User: The target is a thioredoxin-dependent peroxiredoxin from Halobacteria.

Target sequence: MSTQVPEFSLPNVAVGPDPFSLSALSDDVAFVVVFFQRDHYCTNCRKQVRDVAERYDAFRQRDAEVVSIVPEPREQVETWQERYDLPYPLLADPDAAVGDAYDQPVRFGLLGRFSDFFGRMPEVVIIDRRGPEPELAYAYEGSSTFDRPDIDTLLAELDDLREESAE

Starting binder: NRLIREIREEIREIRRELRKEKRKIKRDKKQLKKIKKKNHHHHHSKRARKRERAAEEEIALDEEEFKRMKKERKMLMMMLMLLMRRQRQ

Predicted starting complex, target first:
């Protein structure tokens, strides 16, 4: 019943406004694909942001913006942008507050002190902005620190969502 | 025990990821060698030096991730050992 999508405003070290605010996006952006990364060192995270960059035009052709959120201080996230030159927003969430608001999992989270050791899992969501209020249309919560949806899966989800409005 | 099965599966997965990471480090080091070779006899452009620096930083991040995954595997094995001892009681 409740589909309320958490609002956020975060420092942006890449393309677009700084800070980036979900509610301030242009009305002609129908979807936002948000990638919640694990941390600064994560090799699969660094690979994913680059793979998405290579396919960025495919997201834009589907009226989708891409946002990647790294739970690190701004300065650390800036080093990613210096190396990778991403064509979409790259946001710093040093307190991991937005990841928490979107229920980003922590591995072995119910084990108390061990959970502090293992850190956050990857997550991808698609926010549908076509209606009067934004809706969470898709969520992939990684079952391990290495579990991520491939880009073709995300593009297919966007295609399915867009077909619903055309009918 | 569901938790024990989950930890065993995570250990198998992290072993696979460690092998992948080691291969990535090898590829990145090979790429850095090519970049350094190309830059050896030229007036160094700002872009060329930036590319070399970026490649060095990528390797440093890969090596830290490898180190962290090894520590994570060690912790998982310790957790497994502790849980199996408690189960025997």
């Amino acid at each position: 019943m409740s589909t309320q999508v958490p609002e956020f405003s975060l420092p942006n070290v890449a393309v677009g406004p700084d800070p980036f605010s979900l509610s301030a996006l242009s009305d002609d952006v129908a979807f936002v694909v948000v990638f919640f990364q694990r941390d600064h060192y994560c090799t699969n995270c660094r690979k994913q942001v680059r793979d998405v960059a290579e396919r960025y035009d495919a997201f834009r052709q589907r009226d989708a913006e891409v946002v990647s959120i790294v739970p690190e201080p701004r300065e650390q996230v800036e080093t990613w942008q210096e190396r990778y030159d991403l064509p979409y927003p790259l946001l710093a969430d040093p307190d991991a507050a937005v990841g928490d608001a979107y229920d980003q999992p922590v591995r072995f989270g119910l084990l108390g002190r061990f959970s502090d050791f293992f850190g956050r899992m990857p997550e991808v969501v698609i926010i549908d902005r076509r209606g009067p209020e934004p809706e969470l249309a898709y969520a992939y919560e990684g079952s391990s620190t290495f579990d991520r949806p491939d880009i073709d899966t995300l593009l297919a989800e966007l295609d399915d969502l867009r077909e619903e409005s055309a009918e | 025990n569901r938790l024990i099965r989950e930890i065993r599966e995570e250990i198998r997965e992290i072993r696979r990821e460690l092998r992948k990471e080691k291969r990535k480090i090898k590829r990145d080091k090979k790429q850095l060698k090519k970049i350094k070779k190309k830059n050896h006899h030229h007036h160094h452009s700002k872009r060329a030096r930036k590319r070399e620096r970026a490649a060095e930083e990528e390797i440093a991040l890969d090596e830290e991730e490898f180190k962290r995954m090894k520590k994570e595997r060690k912790m998982l094995m310790m957790m497994l050992m502790l849980l199996m001892r408690r189960q025997r009681q």

All structures and binding effects discussed here are inferred by computation, not observed in experiments.

The first round changes the binder's glutamate 13 to leucine, glutamate 17 to glycine, glutamate 57 to valine and leucine 61 to tryptophan. What happens?

Expert: Predicted affinity is essentially unchanged, so the starting design remains the reference. Trp61 keeps leucine's contacts with the target's His40, Tyr41 and Arg46 and adds Thr79, Trp80, Arg83 and Tyr84. The other mutations give up hydrogen bonds to the target's Ser144 and Asn44 and a salt bridge to Arg83, so gains and losses may cancel.

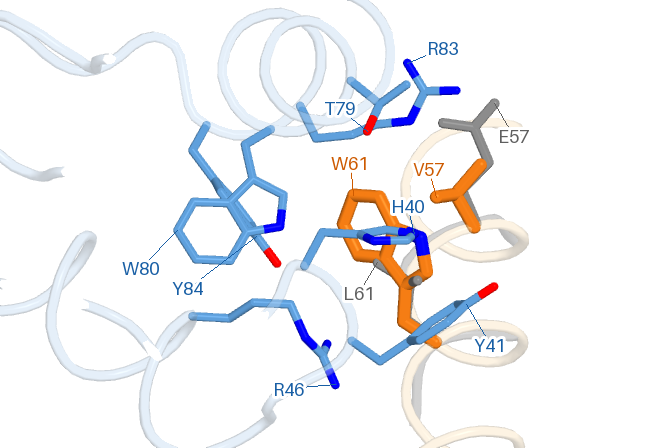
Leucine 61 to tryptophan and glutamate 57 to valine near the target's Tyr41, Trp80 and Arg83, with old side chains gray, new ones orange and target residues blue. These views use one predicted model apiece and draw its polar contacts as dashes; a bond that most other predictions lack is treated as absent in the text.

User: What about glutamate 10 to tyrosine with glutamate 72 to alanine?

Expert: This pair comes out ahead in the prediction and becomes the reference. Both glutamates formed salt bridges with the target's Arg107. Tyr10 now rests against that arginine and Phe108, Phe118, Ser144 and Phe146, while Ala72 sits against Phe117 and Phe118. This aromatic patch probably suits nonpolar surfaces better than charges, though neither mutation is tested alone.

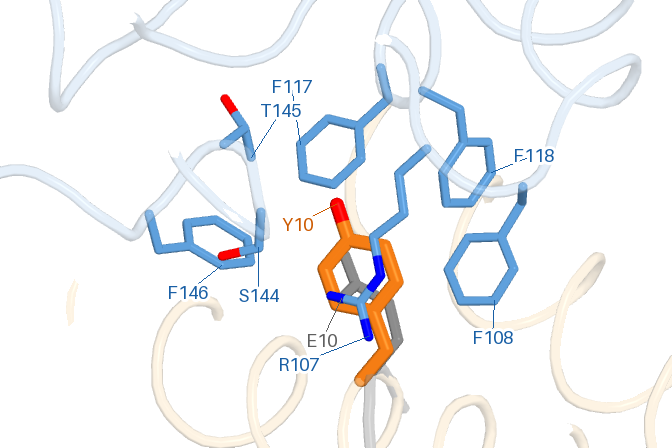
Glutamate 10 to tyrosine among the target's Arg107, Phe108, Phe118 and Phe146.

User: Next is isoleucine 14 to leucine with leucine 61 to tryptophan.

Expert: It ranks level with the reference and is not kept. Trp61 again reaches further than leucine, but Leu14 holds only the target's Phe146, losing Phe117, and the binder's Glu57 loses its bridge to Arg83. The larger ring does not guarantee a gain.

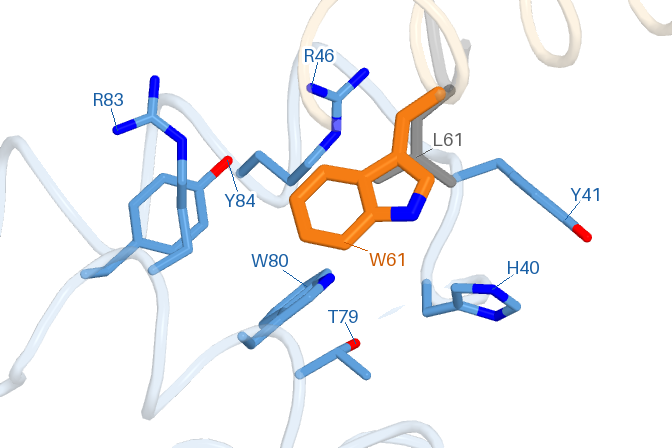
Leucine 61 to tryptophan beside the target's His40, Tyr41, Trp80 and Tyr84.

User: And alanine 54 to leucine, glutamate 57 to valine, leucine 61 to tryptophan and arginine 68 to asparagine?

Expert: Predicted affinity increases, and all four enter the new reference. Leu54 extends alanine's contact with the target's Arg83 to Glu82, Val57 gives up its salt bridge, and Trp61 spreads toward Trp80 and Tyr84. Asn68 meets Phe117, shedding arginine's bridges to Asp39 and Asp116 but also its likely repulsion from Arg38. Val57 and Trp61 appeared earlier without a net gain, so the credit goes to the combination.

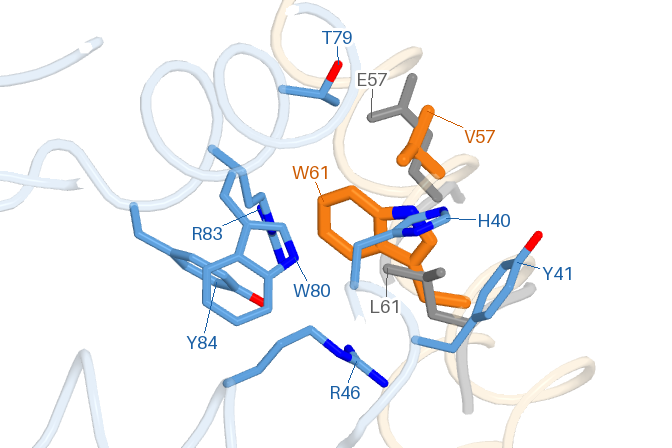
Leucine 61 to tryptophan and glutamate 57 to valine facing the target's Thr79, Trp80, Arg83 and Tyr84.

User: How do valine 57 to tyrosine, glutamate 58 to valine, glutamate 64 to tyrosine and leucine 76 to tryptophan fare?

Expert: They rank far worse. Glu58 bridged the target's Arg46 and Arg83 and hydrogen-bonded to Tyr84; valine can do neither, a plausible cause. The new rings add little: Tyr57 only grazes the target's Glu82, Tyr64 still meets Tyr41, and Trp76 trades Phe118 for Leu111.

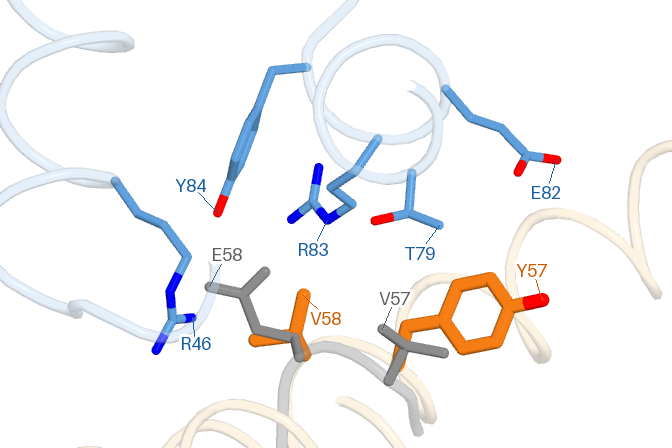
Glutamate 58 to valine and valine 57 to tyrosine near the target's Arg46, Arg83 and Tyr84.

User: What of isoleucine 7 to arginine, glutamate 13 to aspartate, leucine 54 to phenylalanine and glutamate 58 to lysine?

Expert: The model finds this variant much less likely to bind. It cannot be placed reliably, so its contacts are unknown. Lys58 would put a positive charge beside the target's Arg46 and Arg83, and Arg7 would replace a hydrophobic contact with Phe108. Either could hurt.

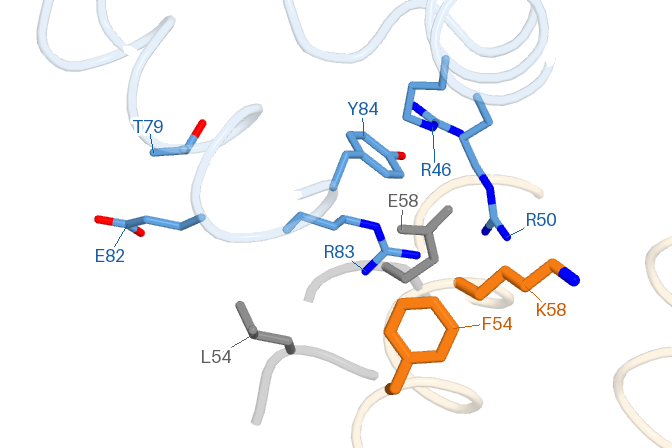
Glutamate 58 to lysine and leucine 54 to phenylalanine with the target's Arg46, Glu82 and Arg83.

User: Lysine 30 to arginine and glutamate 64 to glutamine?

Expert: The prediction hardly moves, and the reference stays. Neither residue at binder position 30 engages the target steadily. Gln64 leans on the target's Tyr41 as glutamate did, suggesting that this contact needs no charge.

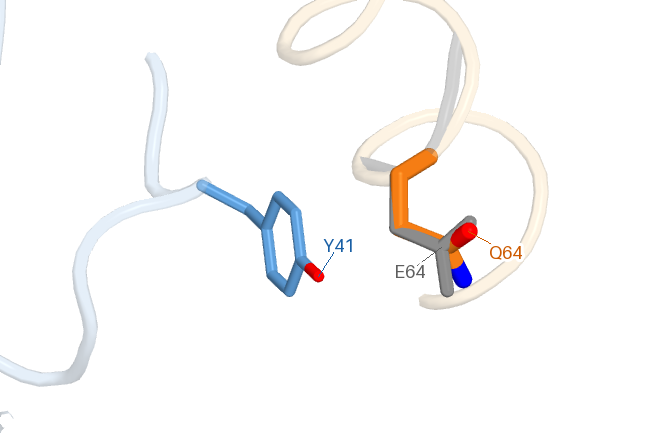
Glutamate 64 to glutamine beside the target's Tyr41.

User: What follows from glutamate 6 to phenylalanine and glutamate 17 to isoleucine?

Expert: Predicted affinity decreases sharply. Phe6 exchanges a salt bridge with the target's Arg107 for contact with Phe108, which the binder's Leu3 and Ile7 lose. Ile17 keeps the target's Phe146 but cannot hydrogen-bond to Asn44. That bond also vanished in the level first round, so its loss may not be the whole explanation.

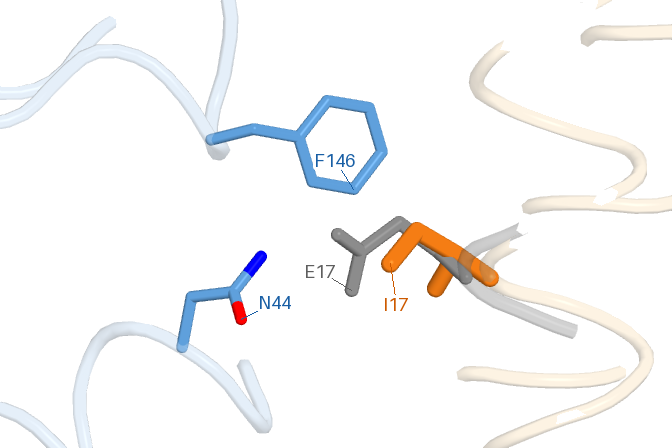
Glutamate 17 to isoleucine near the target's Asn44 and Phe146.

User: Now take tyrosine 10 to arginine, isoleucine 14 to phenylalanine, glutamate 17 to aspartate and arginine 53 to lysine.

Expert: This set falls far behind in the prediction. In the reference, Tyr10 lies against the target's Phe108, Phe118 and Ser144 and hydrogen-bonds to the backbone of Phe117 and Thr145. Arg10 retains only Phe108 and probably repels Arg107. Phe14 shifts from the target's Phe146 to Phe118, while Asp17 and Lys53 lose the links to Asn44 and Glu82, respectively.

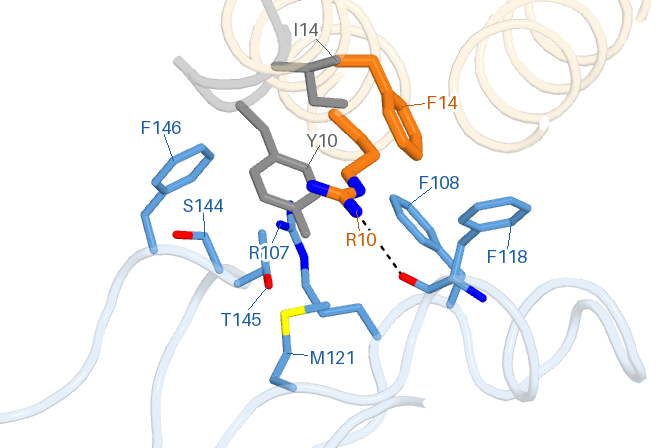
Tyrosine 10 to arginine and isoleucine 14 to phenylalanine among the target's Arg107, Phe108, Phe118 and Phe146.

User: And glutamate 21 to valine with arginine 53 to alanine?

Expert: Together they are predicted to impair binding. Val21 still touches the target's Thr43 but cannot hydrogen-bond to it, and Ala53 loses the salt bridge to Glu82. Either polar link could account for the decline.

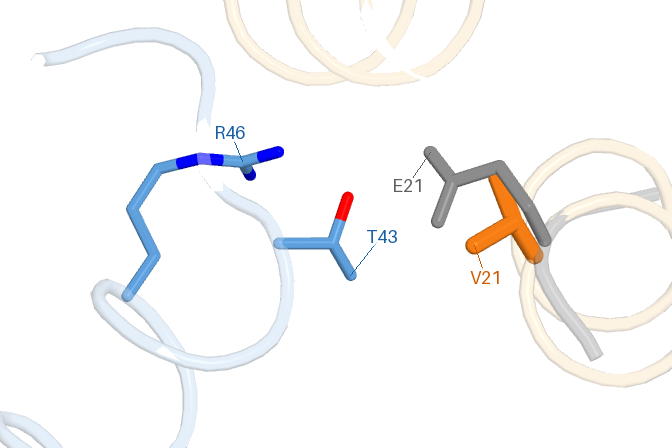
Glutamate 21 to valine near the target's Thr43 and Arg46.

User: How about tyrosine 10 to arginine, lysine 50 to arginine, aspartate 62 to glutamate and glutamate 64 to glutamine?

Expert: The variant ranks much worse. Arg10 again brings like charge near the target's Arg107 and lacks tyrosine's backbone bonds. The binder's Arg50 swaps a salt bridge with the target's Glu82 for a bond to its backbone. Glu62 loses aspartate's bridge to Arg46 despite having the same charge, so length may matter. Gln64 keeps its Tyr41 contact.

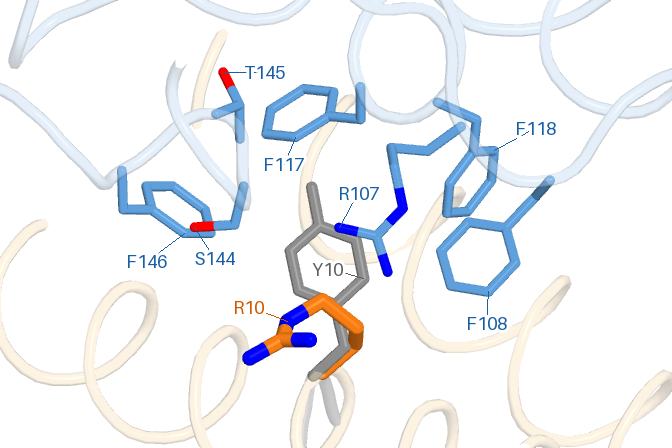
Tyrosine 10 to arginine beside the target's Arg107, Phe108 and Ser144.

User: Tyrosine 10 to glutamine, arginine 53 to lysine, aspartate 62 to glutamate and alanine 72 to tyrosine?

Expert: Predicted affinity drops steeply. Gln10 finds no lasting partner, suggesting that positive charge is not the only way to lose what the ring offers. Lys53 and Glu62 again forfeit the bridges to the target's Glu82 and Arg46. Tyr72, for all its bulk, meets the same Phe117 and Phe118 as alanine.

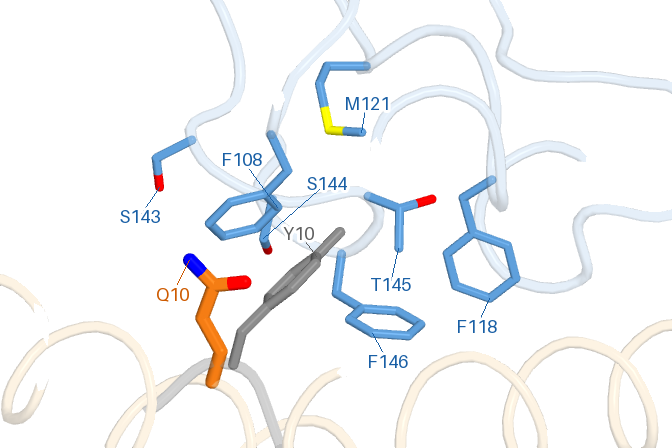
Tyrosine 10 to glutamine near the target's Phe108, Phe118 and Phe146.

User: What about leucine 3 to methionine, glutamate 6 to arginine, glutamate 21 to aspartate and glutamate 58 to glutamine?

Expert: By the model, binding becomes far less likely. Gln58 hydrogen-bonds to the target's Arg83 but loses both salt bridges and Tyr84, hinting that glutamate's shape without its charge is insufficient. Arg6 turns attraction to the target's Arg107 into likely repulsion, Met3 leaves Phe108, and Asp21 only brushes Thr43.

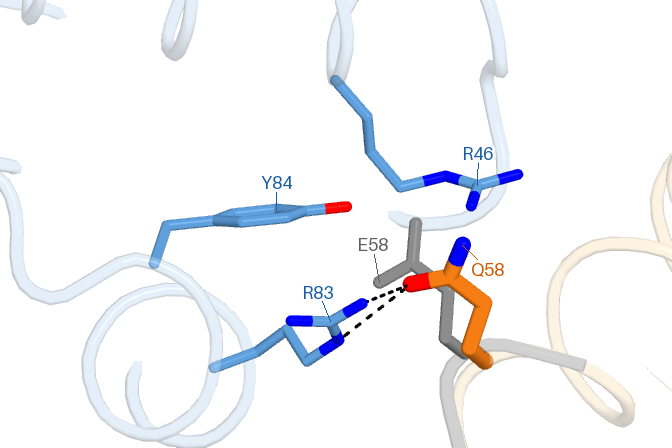
Glutamate 58 to glutamine with the target's Arg46, Arg83 and Tyr84.

User: Consider glutamate 6 to aspartate, tyrosine 10 to glutamate, glutamate 21 to aspartate and alanine 72 to aspartate.

Expert: It comes out behind in the prediction. Glu10 and Asp72 both bridge to the target's Arg107, while Asp6 disengages and Asp21 keeps the Thr43 hydrogen bond. Those bridges apparently cannot repay the lost contacts with the target's Phe117 and Phe118, which agrees with the second round.

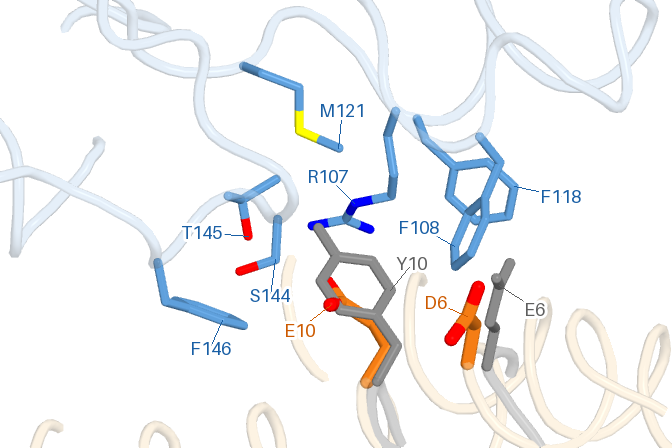
Tyrosine 10 to glutamate and glutamate 6 to aspartate around the target's Arg107, Phe108 and Phe118.

User: And isoleucine 7 to leucine, glutamate 17 to aspartate, glutamate 21 to histidine and glutamate 58 to arginine?

Expert: These are predicted to impair binding severely, and no trustworthy arrangement emerges. Arg58 would face the target's Arg46 and Arg83 with like charge. The other mutations could disturb contacts with Phe108, Asn44 and Thr43, so the cause remains uncertain.

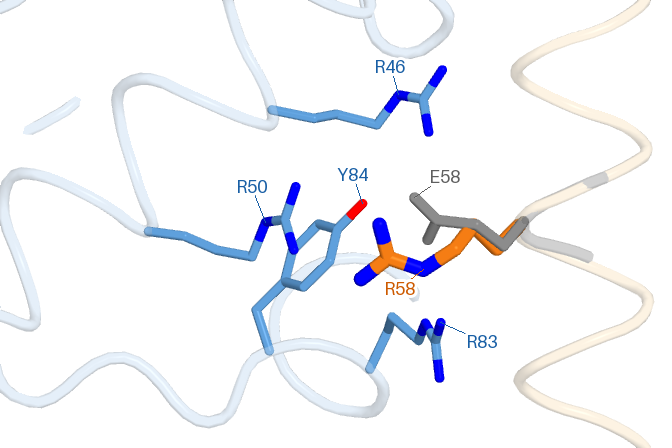
Glutamate 58 to arginine, overlaid on the reference's pose, near the target's Arg46, Arg50 and Arg83.

User: Glutamate 6 to aspartate with glutamate 64 to glutamine?

Expert: The ranking is about the same, so the reference holds. Here Asp6 preserves the bridge to the target's Arg107 and also touches Phe108, while Gln64 stays against Tyr41. Both conservative swaps seem tolerated.

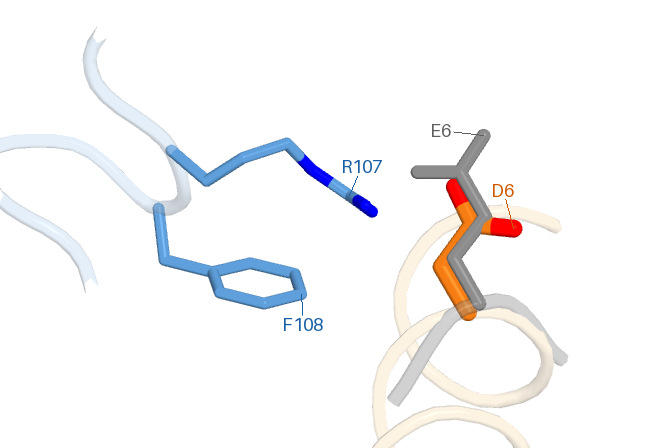
Glutamate 6 to aspartate beside the target's Arg107 and Phe108.

User: What happens with tyrosine 10 to lysine, glutamate 21 to arginine, leucine 54 to methionine and glutamate 65 to arginine?

Expert: It ranks far worse, with no dependable placement on the target. Arg65 would reverse the charge that paired with the target's Arg38, and Lys10 and Arg21 would add positive charge near Arg107 and Arg46. Repulsion is plausible, but no reliable contacts confirm it.

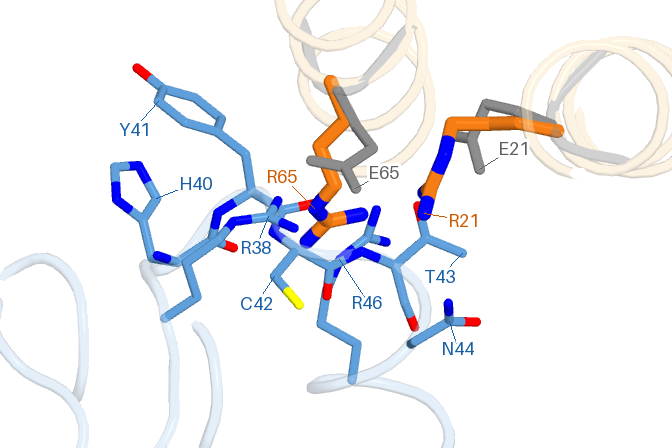
Glutamate 65 to arginine and glutamate 21 to arginine, overlaid on the reference's pose, near the target's Arg38, Thr43 and Arg46.

User: Which design is best overall, and what does this target want?

Expert: The fourth round's design is best, ranking far better than the start, with a confidently predicted interface. It carries Tyr10, Leu54, Val57, Trp61, Asn68 and Ala72.

Final binder: NRLIREIREYIREIRRELRKEKRKIKRDKKQLKKIKKKNHHHHHSKRARKRERLAEVEIAWDEEEFKNMKKARKMLMMMLMLLMRRQRQ

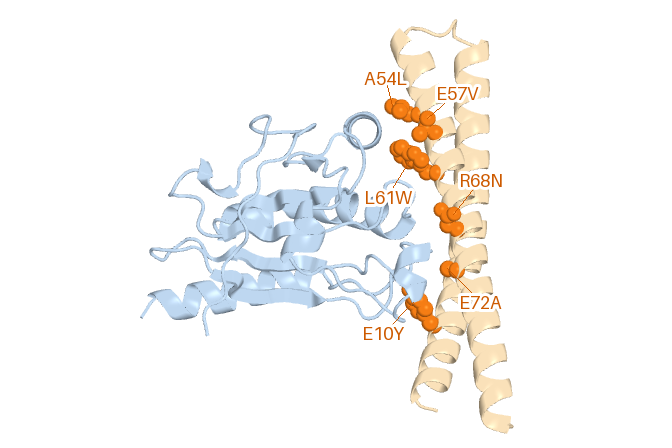
The final complex, with the target pale blue, the binder pale orange and side chains that differ from the start as orange spheres.

The predictions favor nonpolar cover for the target's Phe108, Phe117, Phe118 and Phe146. The binder supplies it with Tyr10, whose hydroxyl can also bond to the target's backbone, a small Ala72, and Leu3, Ile7, Ile14, Met69, Met75 and Leu76. Trp61 spans the target's surface from His40 to Tyr84, though its gain appears only alongside Leu54, Val57 and Asn68.

They also favor acids facing the target's arginines: Glu58 for Arg46 and Arg83, Asp62 for Arg46, Glu65 for Arg38, and glutamate or aspartate at position 6 for Arg107. The binder's Glu21 and Arg53 supply polar links to the target's Thr43 and Glu82, while position 64 accepts glutamine.

Because the mutations come in groups, individual roles remain inferences. Still, every variant replacing Tyr10, Glu21 or Glu58 ranks worse. The predictions argue against losing these residues, adding positive charge beside the target's arginines, or trading cover of its aromatic patch for extra salt bridges.